Designing a minibinder for the helical face of the exodeoxyribonuclease 7 small subunit

This site on the bacterial exodeoxyribonuclease 7 small subunit posed a problem of mixed chemistry. Its helices exposed a long strip of leucine, valine and phenylalanine side chains, bordered by glutamates and an arginine. A binder had to cover that uneven, oily surface while accommodating the charges along its edges.

Target sequence: MAGTSAAGSRVRFEDALRDLEETVQRLESGELSLEDALAAFERGVGLVRVLNEKLAEVEQRVEVLMRDSQGRLRTRPLDAESE

Starting minibinder, 94 residues: DEEEEEKEKRMTELALEAEELAADLLKKLRKIGSEDSKRLARAVRRLLRAAAFLGEEIKRRVRAVKRGPGEETEDEREERRRRREEEEEEEEEE

Here is the predicted structure of the unmutated complex.
Amino acid sequence: MAGTSAAGSRVRFEDALRDLEETVQRLESGELSLEDALAAFERGVGLVRVLNEKLAEVEQRVEVLMRDSQGRLRTRPLDAESE
Amino acid sequence: DEEEEEKEKRMTELALEAEELAADLLKKLRKIGSEDSKRLARAVRRLLRAAAFLGEEIKRRVRAVKRGPGEETEDEREERRRRREEEEEEEEEE
């Protein structure tokens, strides 16, 4: 499964962030049973994981664009053993 | 009984993962500085705080299971003693 778009990533990021905020509110409300609270926390951790992955994607894209503007493509595009 | 210990083990694993992810995420958010990054940082900190409360509740349940019906910690014995004193005071006031 390949194919990622910047627009799609942004929409999913905002959805995940909103979902995380809602999950946290439920945990803080004190209305959840212990078992439901553990499940909500597990979901919250999963959302943080997704958000961290999306931020890593954005950070990598910014670094690539900055290298292109500096004209140093010959040293990084291989990523493999450059020597 | 084993079920409660498994919940504590699961909670510990989740809390460790959450702390690692939070450290990575907060470092990235510091570079970005957007409003969304501030919202996310706040949500992550709140999640970790909720985890601490949940972890303490699970630990309390595990301790109760391990002791069995006839065993008490010193803290529980002191608390039960205080409750008895309160109940006796109420009965005398009647």

Every structure and binding effect described here was predicted by computation, and none was measured.

The starting design lay against the target with its first two helices. Each step mutated the parent, meaning the best design up to that point. Target residues are always labelled as such, and all others belong to the binder.

The first step combined L25->K, A50->N and E57->D, and the calculation strongly disfavored it. In the parent, L25 on helix 1 rested against target N52 and L55, while on helix 2, A50 met target L27 and E57 met target L34. The mutant could not be placed reliably on the target. Putting polar groups against target leucines was a plausible cause, though no single mutation could be blamed.

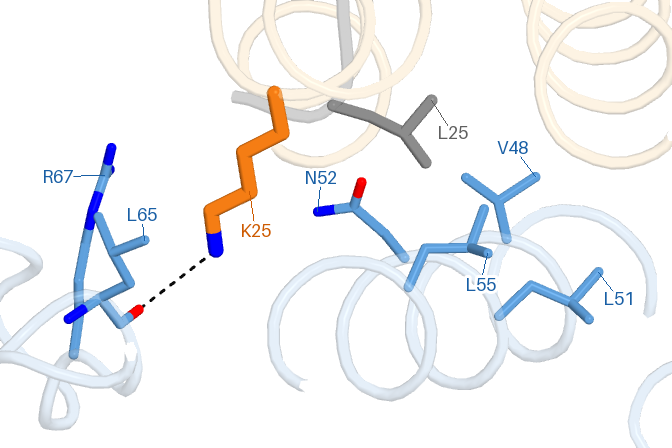
L25->K is shown with the old side chain in gray, the new one in orange and target residues, including L51, N52 and L55, in blue. Here and below, any dashes link polar atoms that lie close in one sampled model; the text follows the consensus of the predictions, so the two can differ.

Step two, E17->D with L29->Y, came out far behind in the prediction. On helix 1, E17 had lain against target V45 and formed a salt bridge with target R49, but aspartate, one carbon shorter, hardly reached either. L29 had touched target L55, whereas the tyrosine found no lasting partner. L14 also lost target V45, and E57 lost target L34.

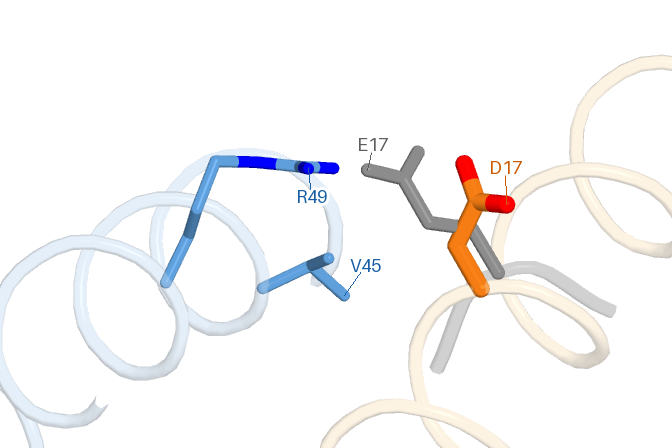
E17->D is shown with target V45 and R49.

M11->K, L29->Y and I58->L together made a much poorer predicted binder. M11 on helix 1 had covered target L38 and F41, L29 had met target L55, and I58 on helix 2 had met target L34. No dependable bound arrangement emerged. Burying a lysine charge where methionine had sat may have contributed.

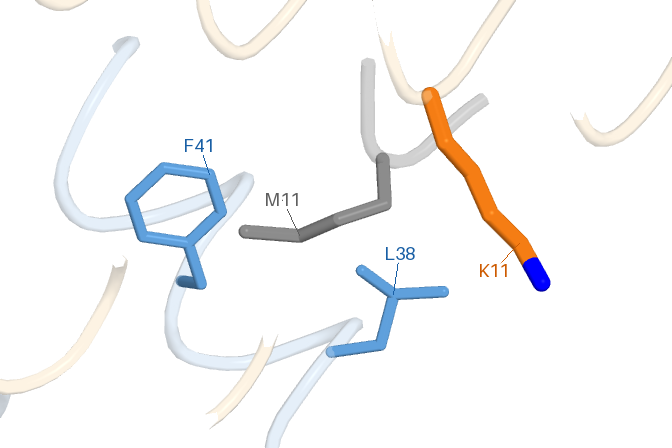
M11->K is shown with target L38 and F41.

Next, E17->Q and L25->N underperformed badly in silico. Glutamine lacked the charge that had paired E17 with target R49, and asparagine offered little hydrophobic surface where L25 had met target L55. Both explanations remained inferences, since the mutant's position on the target was uncertain.

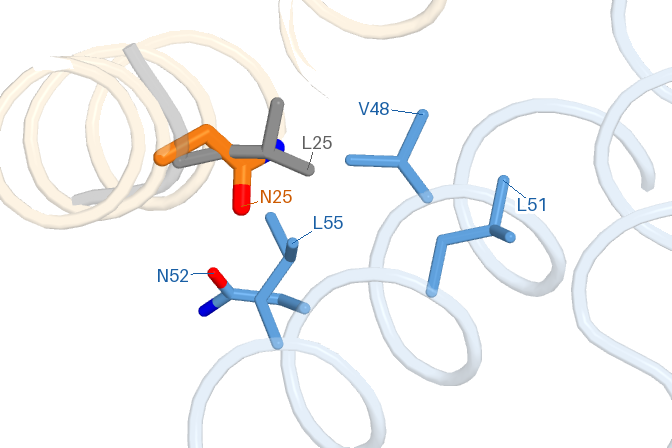
L25->N is shown with target V48, L51, N52 and L55.

With L40->M and R46->L on helix 2, the modelled interface deteriorated sharply. Methionine kept the leucine's contacts with target F13, L17 and L51 and also reached target L55. L46 still touched target V24 but gave up the arginine's salt bridge to target E28, and L14 slipped off target V45. The lost charge pair or the greater flexibility of methionine could have outweighed the added contact.

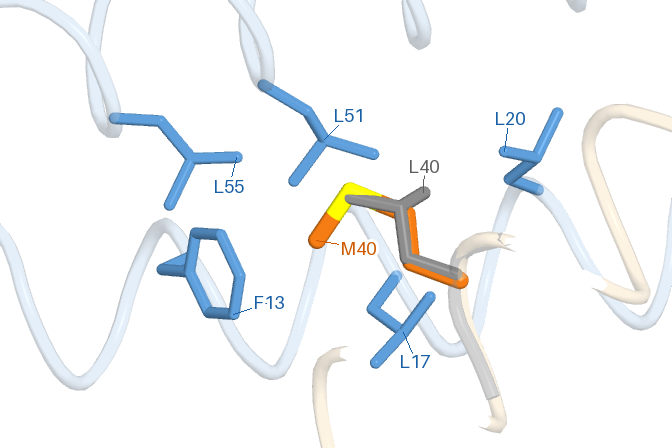
L40->M is shown with target F13, L17, L20, L51 and L55.

A51->Y, made alone, was disfavored by the calculation. Both alanine and tyrosine at this helix 2 position sat against target F41, so the much larger side chain gained no new partner. Space beside the target's ring was probably limited.

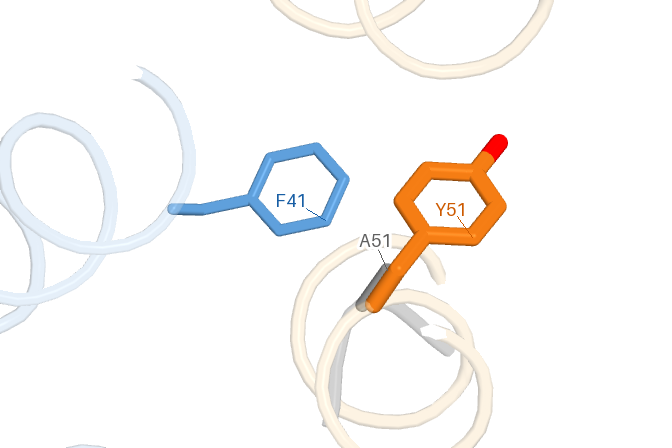
A51->Y is shown with target F41.

Step seven brought in D24->T, R39->Y and R61->W, and fell far behind in the prediction. On helix 2, Y39 kept the contact with target L17 but replaced a salt bridge to target E21 with packing and a hydrogen bond, perhaps a poor trade beside a carboxylate. Position 24 still only grazed target N52, and position 61 stayed on target L34. Elsewhere, L14 parted from target V45 and E57 from target L34.

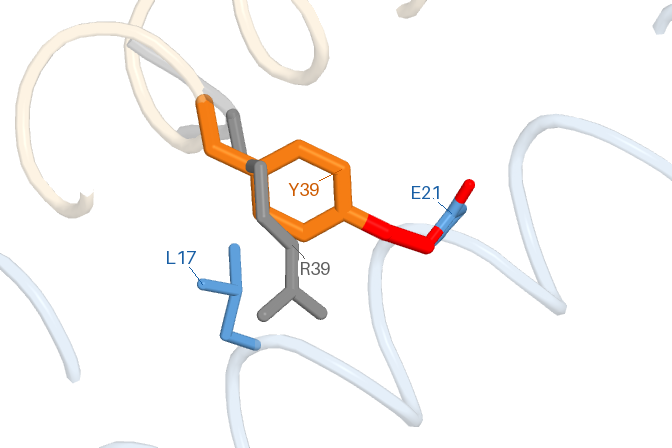
R39->Y is shown with target L17 and E21.

The combination of D36->E, L40->Q and L54->Y was heavily disfavored in silico. D36 had skimmed target F13 and L17, whereas E36 brought its negative charge near target E14. Polar Q40 retained target L17 and L51 but lost target F13. On helix 2, Y54 kept target L34 and A37 but left target L38 and F41 for target L27, hydrogen bonding to its backbone. Although R10 picked up target L38, repulsion and poorer cover of the phenylalanines likely counted for more.

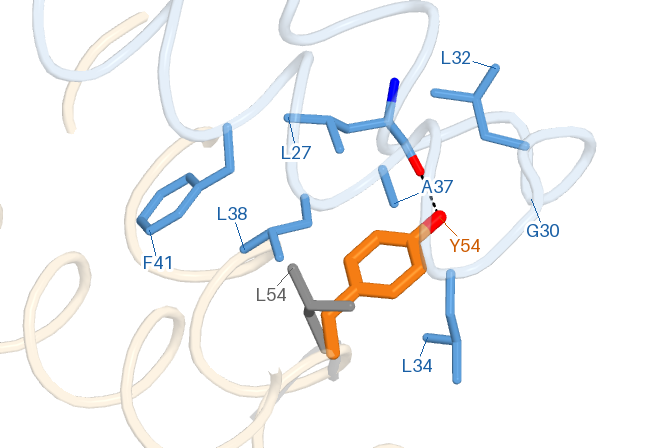
L54->Y is shown with target residues including L27, L34, A37, L38 and F41.

L47->A by itself gave a far poorer predicted binder. The leucine had reached from helix 2 to target V24, F41 and G44, in the middle of the hydrophobic strip. With alanine there, no convincing complex was obtained, suggesting that bulk at this position anchored the interface.

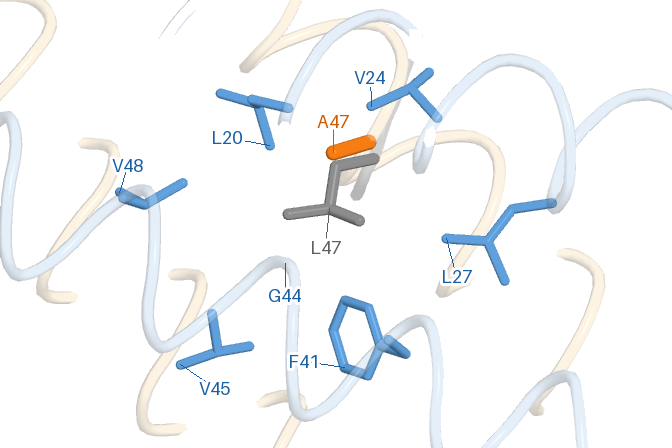
L47->A is shown with target residues including V24, F41 and G44.

E57->L with E74->Q came out ahead in the prediction and replaced the starting design as the parent. L57 touched target L34 more lightly than the glutamate had, and position 74 on helix 3 had no persistent contact before or after. R61 gained a salt bridge to target E35, while L14 lost target V45. Removing negative charge may have suited this acidic target or freed R61 to pair with it, but neither mutation was tested alone.

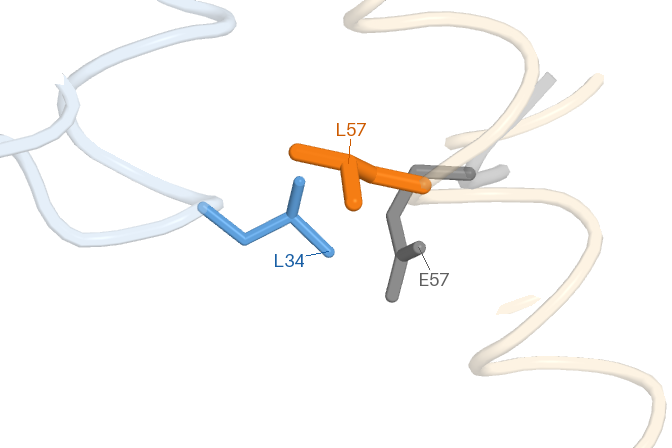
E57->L is shown with target L34.

On that parent, A51->G was favored by the calculation and carried forward. Alanine had pressed against target F41, whereas glycine only brushed it, and the bridge from R61 to target E35 disappeared. Those losses did not explain the gain. Taken with the tyrosine result, it suggested that target F41 needed room, even at glycine's usual cost in helix stability.

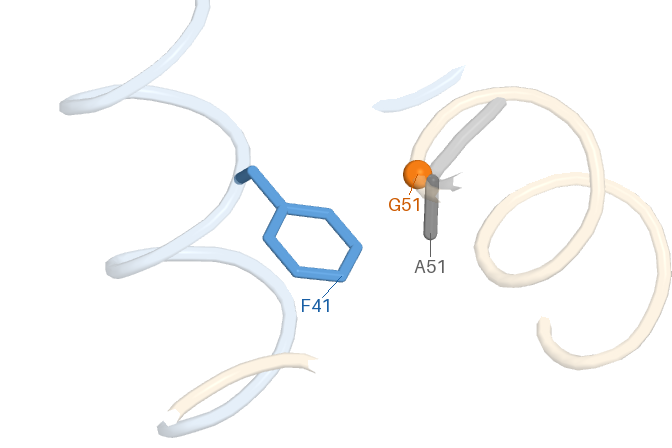
A51->G is shown with target F41.

After L21->Q, V44->F and R61->L, the modelled interface deteriorated greatly. L21 on helix 1 had lain against target V48 and R49, which glutamine scarcely touched, and L61 made only glancing contact with target L34 where arginine had packed. F44 settled more firmly on target V48 than valine had and L47 gained target V45, but L25 lost target L55. Looser packing along helix 1 may have outweighed those gains.

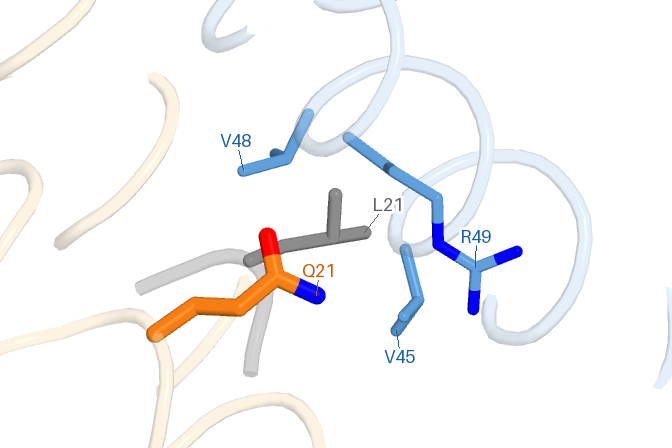
L21->Q is shown with target V45, V48 and R49, with the old binder laid onto the new pose.

E17->D paired with A18->T underperformed the parent in silico. Aspartate gave up the glutamate's packing on target V45 and only grazed target R49. Next door, threonine made fuller contact with target F41 and V45 than alanine had. L21 gained target N52 and L47 gained target V45, while L25 lost target L55. Shortening residue 17 was again a suspect, though again it was not isolated.

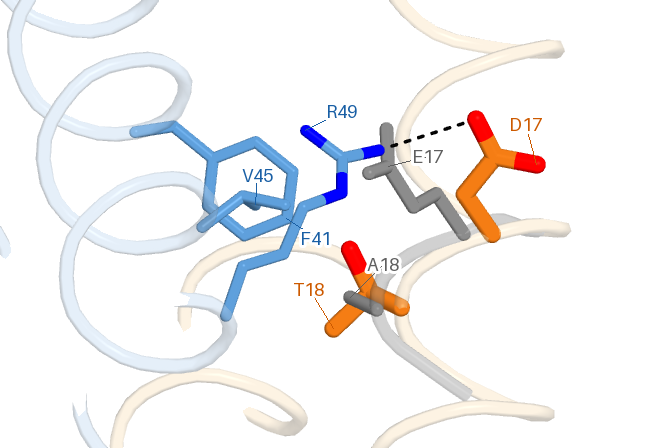
A18->T and E17->D are shown with target F41, V45 and R49.

Step fourteen, L25->Y with L54->F and R61->Q, was strongly disfavored by the calculation. In the parent, L25 met target N52 and L55, L54 met target L34 and A37, and R61 met target L34. The mutant had no trustworthy placement, so a poor fit of rings in the two leucine sites was only a guess.

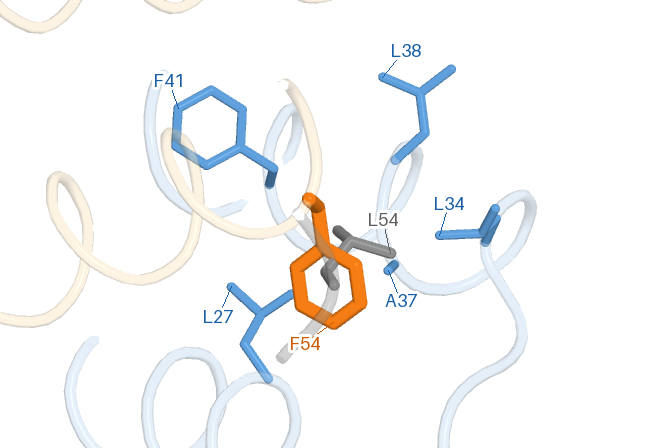
L54->F is shown with target L27, L34, A37, L38 and F41.

K7->M, I32->F and L47->F outperformed the parent in silico, and all three were kept. M7 on helix 1 stayed against target E35 and L38 without the lysine's salt bridge. In the loop, F32 covered target L55 and V58, where isoleucine had merely skimmed the former. F47 retained target V24, F41 and G44 and extended to target L20, L27, V45 and V48, while L14 regained target V45. Better filling of the central site would agree with the L47->A result, although the credit belonged to the set.

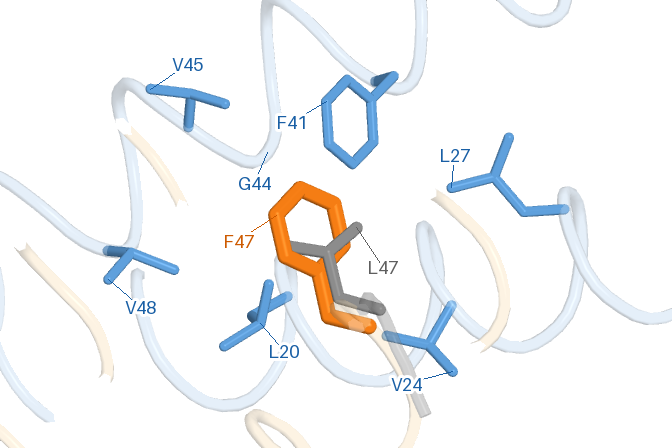
L47->F is shown with target L20, V24, L27, F41, G44, V45 and V48.

A15->L came out about level in the prediction and was not adopted. The leucine on helix 1 packed against target F41, which alanine had hardly reached, but L54 lost its contact with the same ring. The two changes may have cancelled.

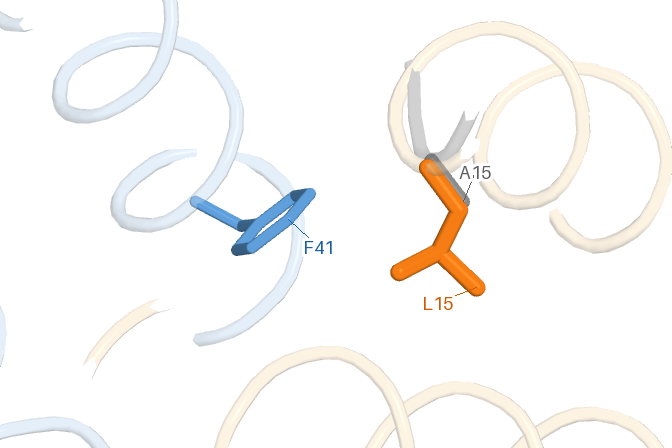
A15->L is shown with target F41.

E78->K was neither favored nor disfavored by the calculation, so the parent stood. Neither side chain at this helix 3 position engaged the target in a lasting way.

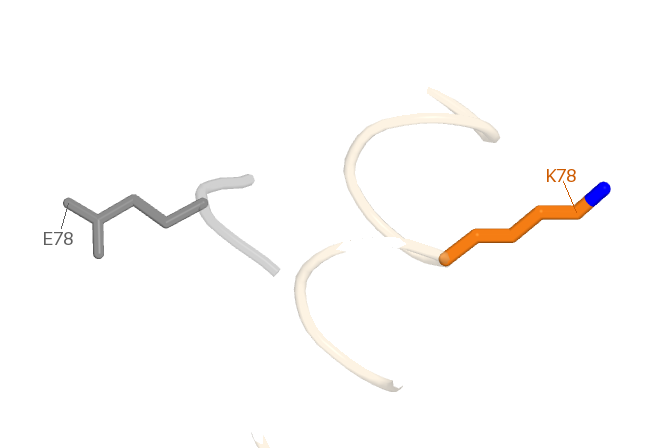
E78->K is shown with the old binder laid onto the new pose and no target residue near enough to draw.

R42->K gave a comparable predicted binder and was set aside. This conservative swap on helix 2 preserved the charge at a position with no regular target partner before or after.

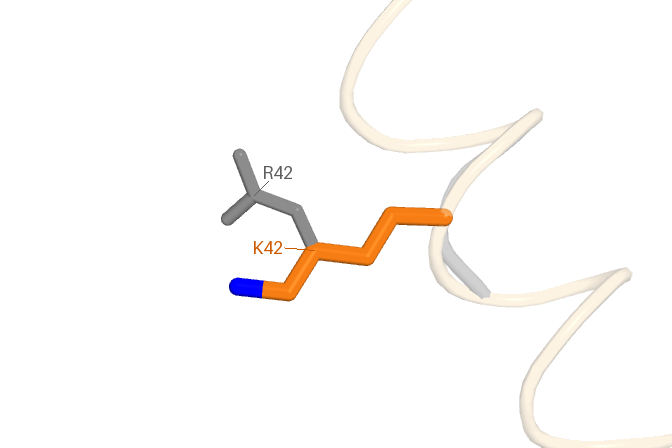
R42->K is shown with no target residue close enough to draw.

E85->V left the modelled interface essentially unchanged and was not kept. Both glutamate and valine at this spot on helix 3 lacked sustained contact with the target.

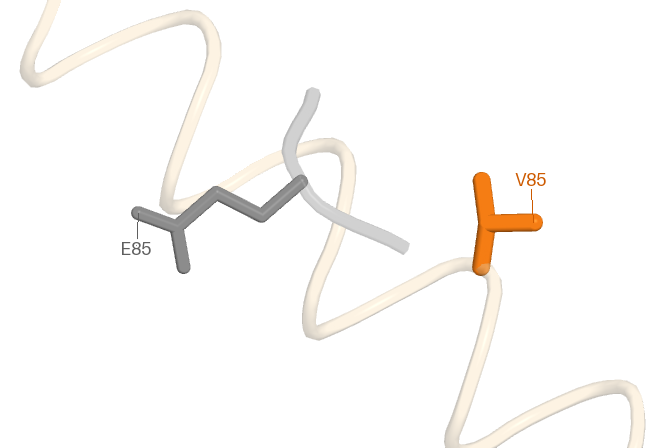
E85->V is shown with the old binder laid onto the new pose and no target residue within drawing range.

The best design overall carried K7->M, I32->F, L47->F, A51->G, E57->L and E74->Q. It was a far better predicted binder than the start, with a confidently modelled interface.

Final sequence: DEEEEEMEKRMTELALEAEELAADLLKKLRKFGSEDSKRLARAVRRFLRAGAFLGELIKRRVRAVKRGPGEETQDEREERRRRREEEEEEEEEE

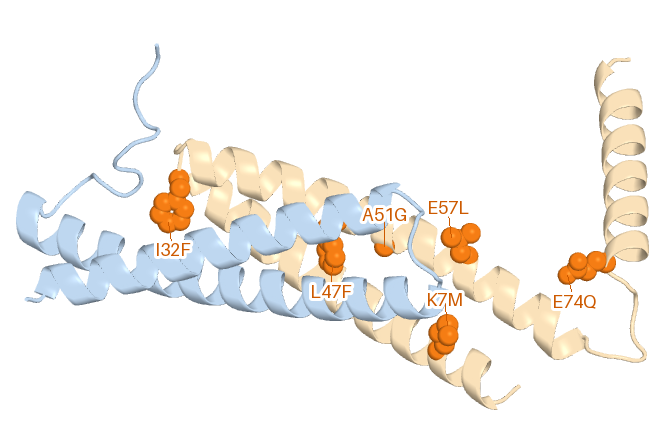
The whole final complex is shown with the target in pale blue, the binder in pale orange and the side chains that differ from the start as orange spheres.

For this target, the predictions favored a continuous hydrophobic face, with a large side chain at position 47, phenylalanine in the best design, and a minimal residue at 51 beside target F41. Aliphatic side chains at 11, 14, 21, 25, 29, 40 and 54 covered much of the remaining strip. F32 met target L55 and V58 at one end, while L57, I58 and R61 gathered around target L34 at the other. Along the edges, the favored design kept long, complementary charges, pairing R10 with target E42, E17 with target R49, K31 with target E59 and R39 with target E21.

The clearest things to avoid, according to the predictions, were shrinking residue 47 and putting a bulky ring at 51. With less certainty, because these came in combinations, they also disfavored polar residues at 11, 21, 25 or 40, aromatic replacements at 25, 29 or 54, and a shorter or neutral residue at 17. Single mutations away from the interface made little predicted difference.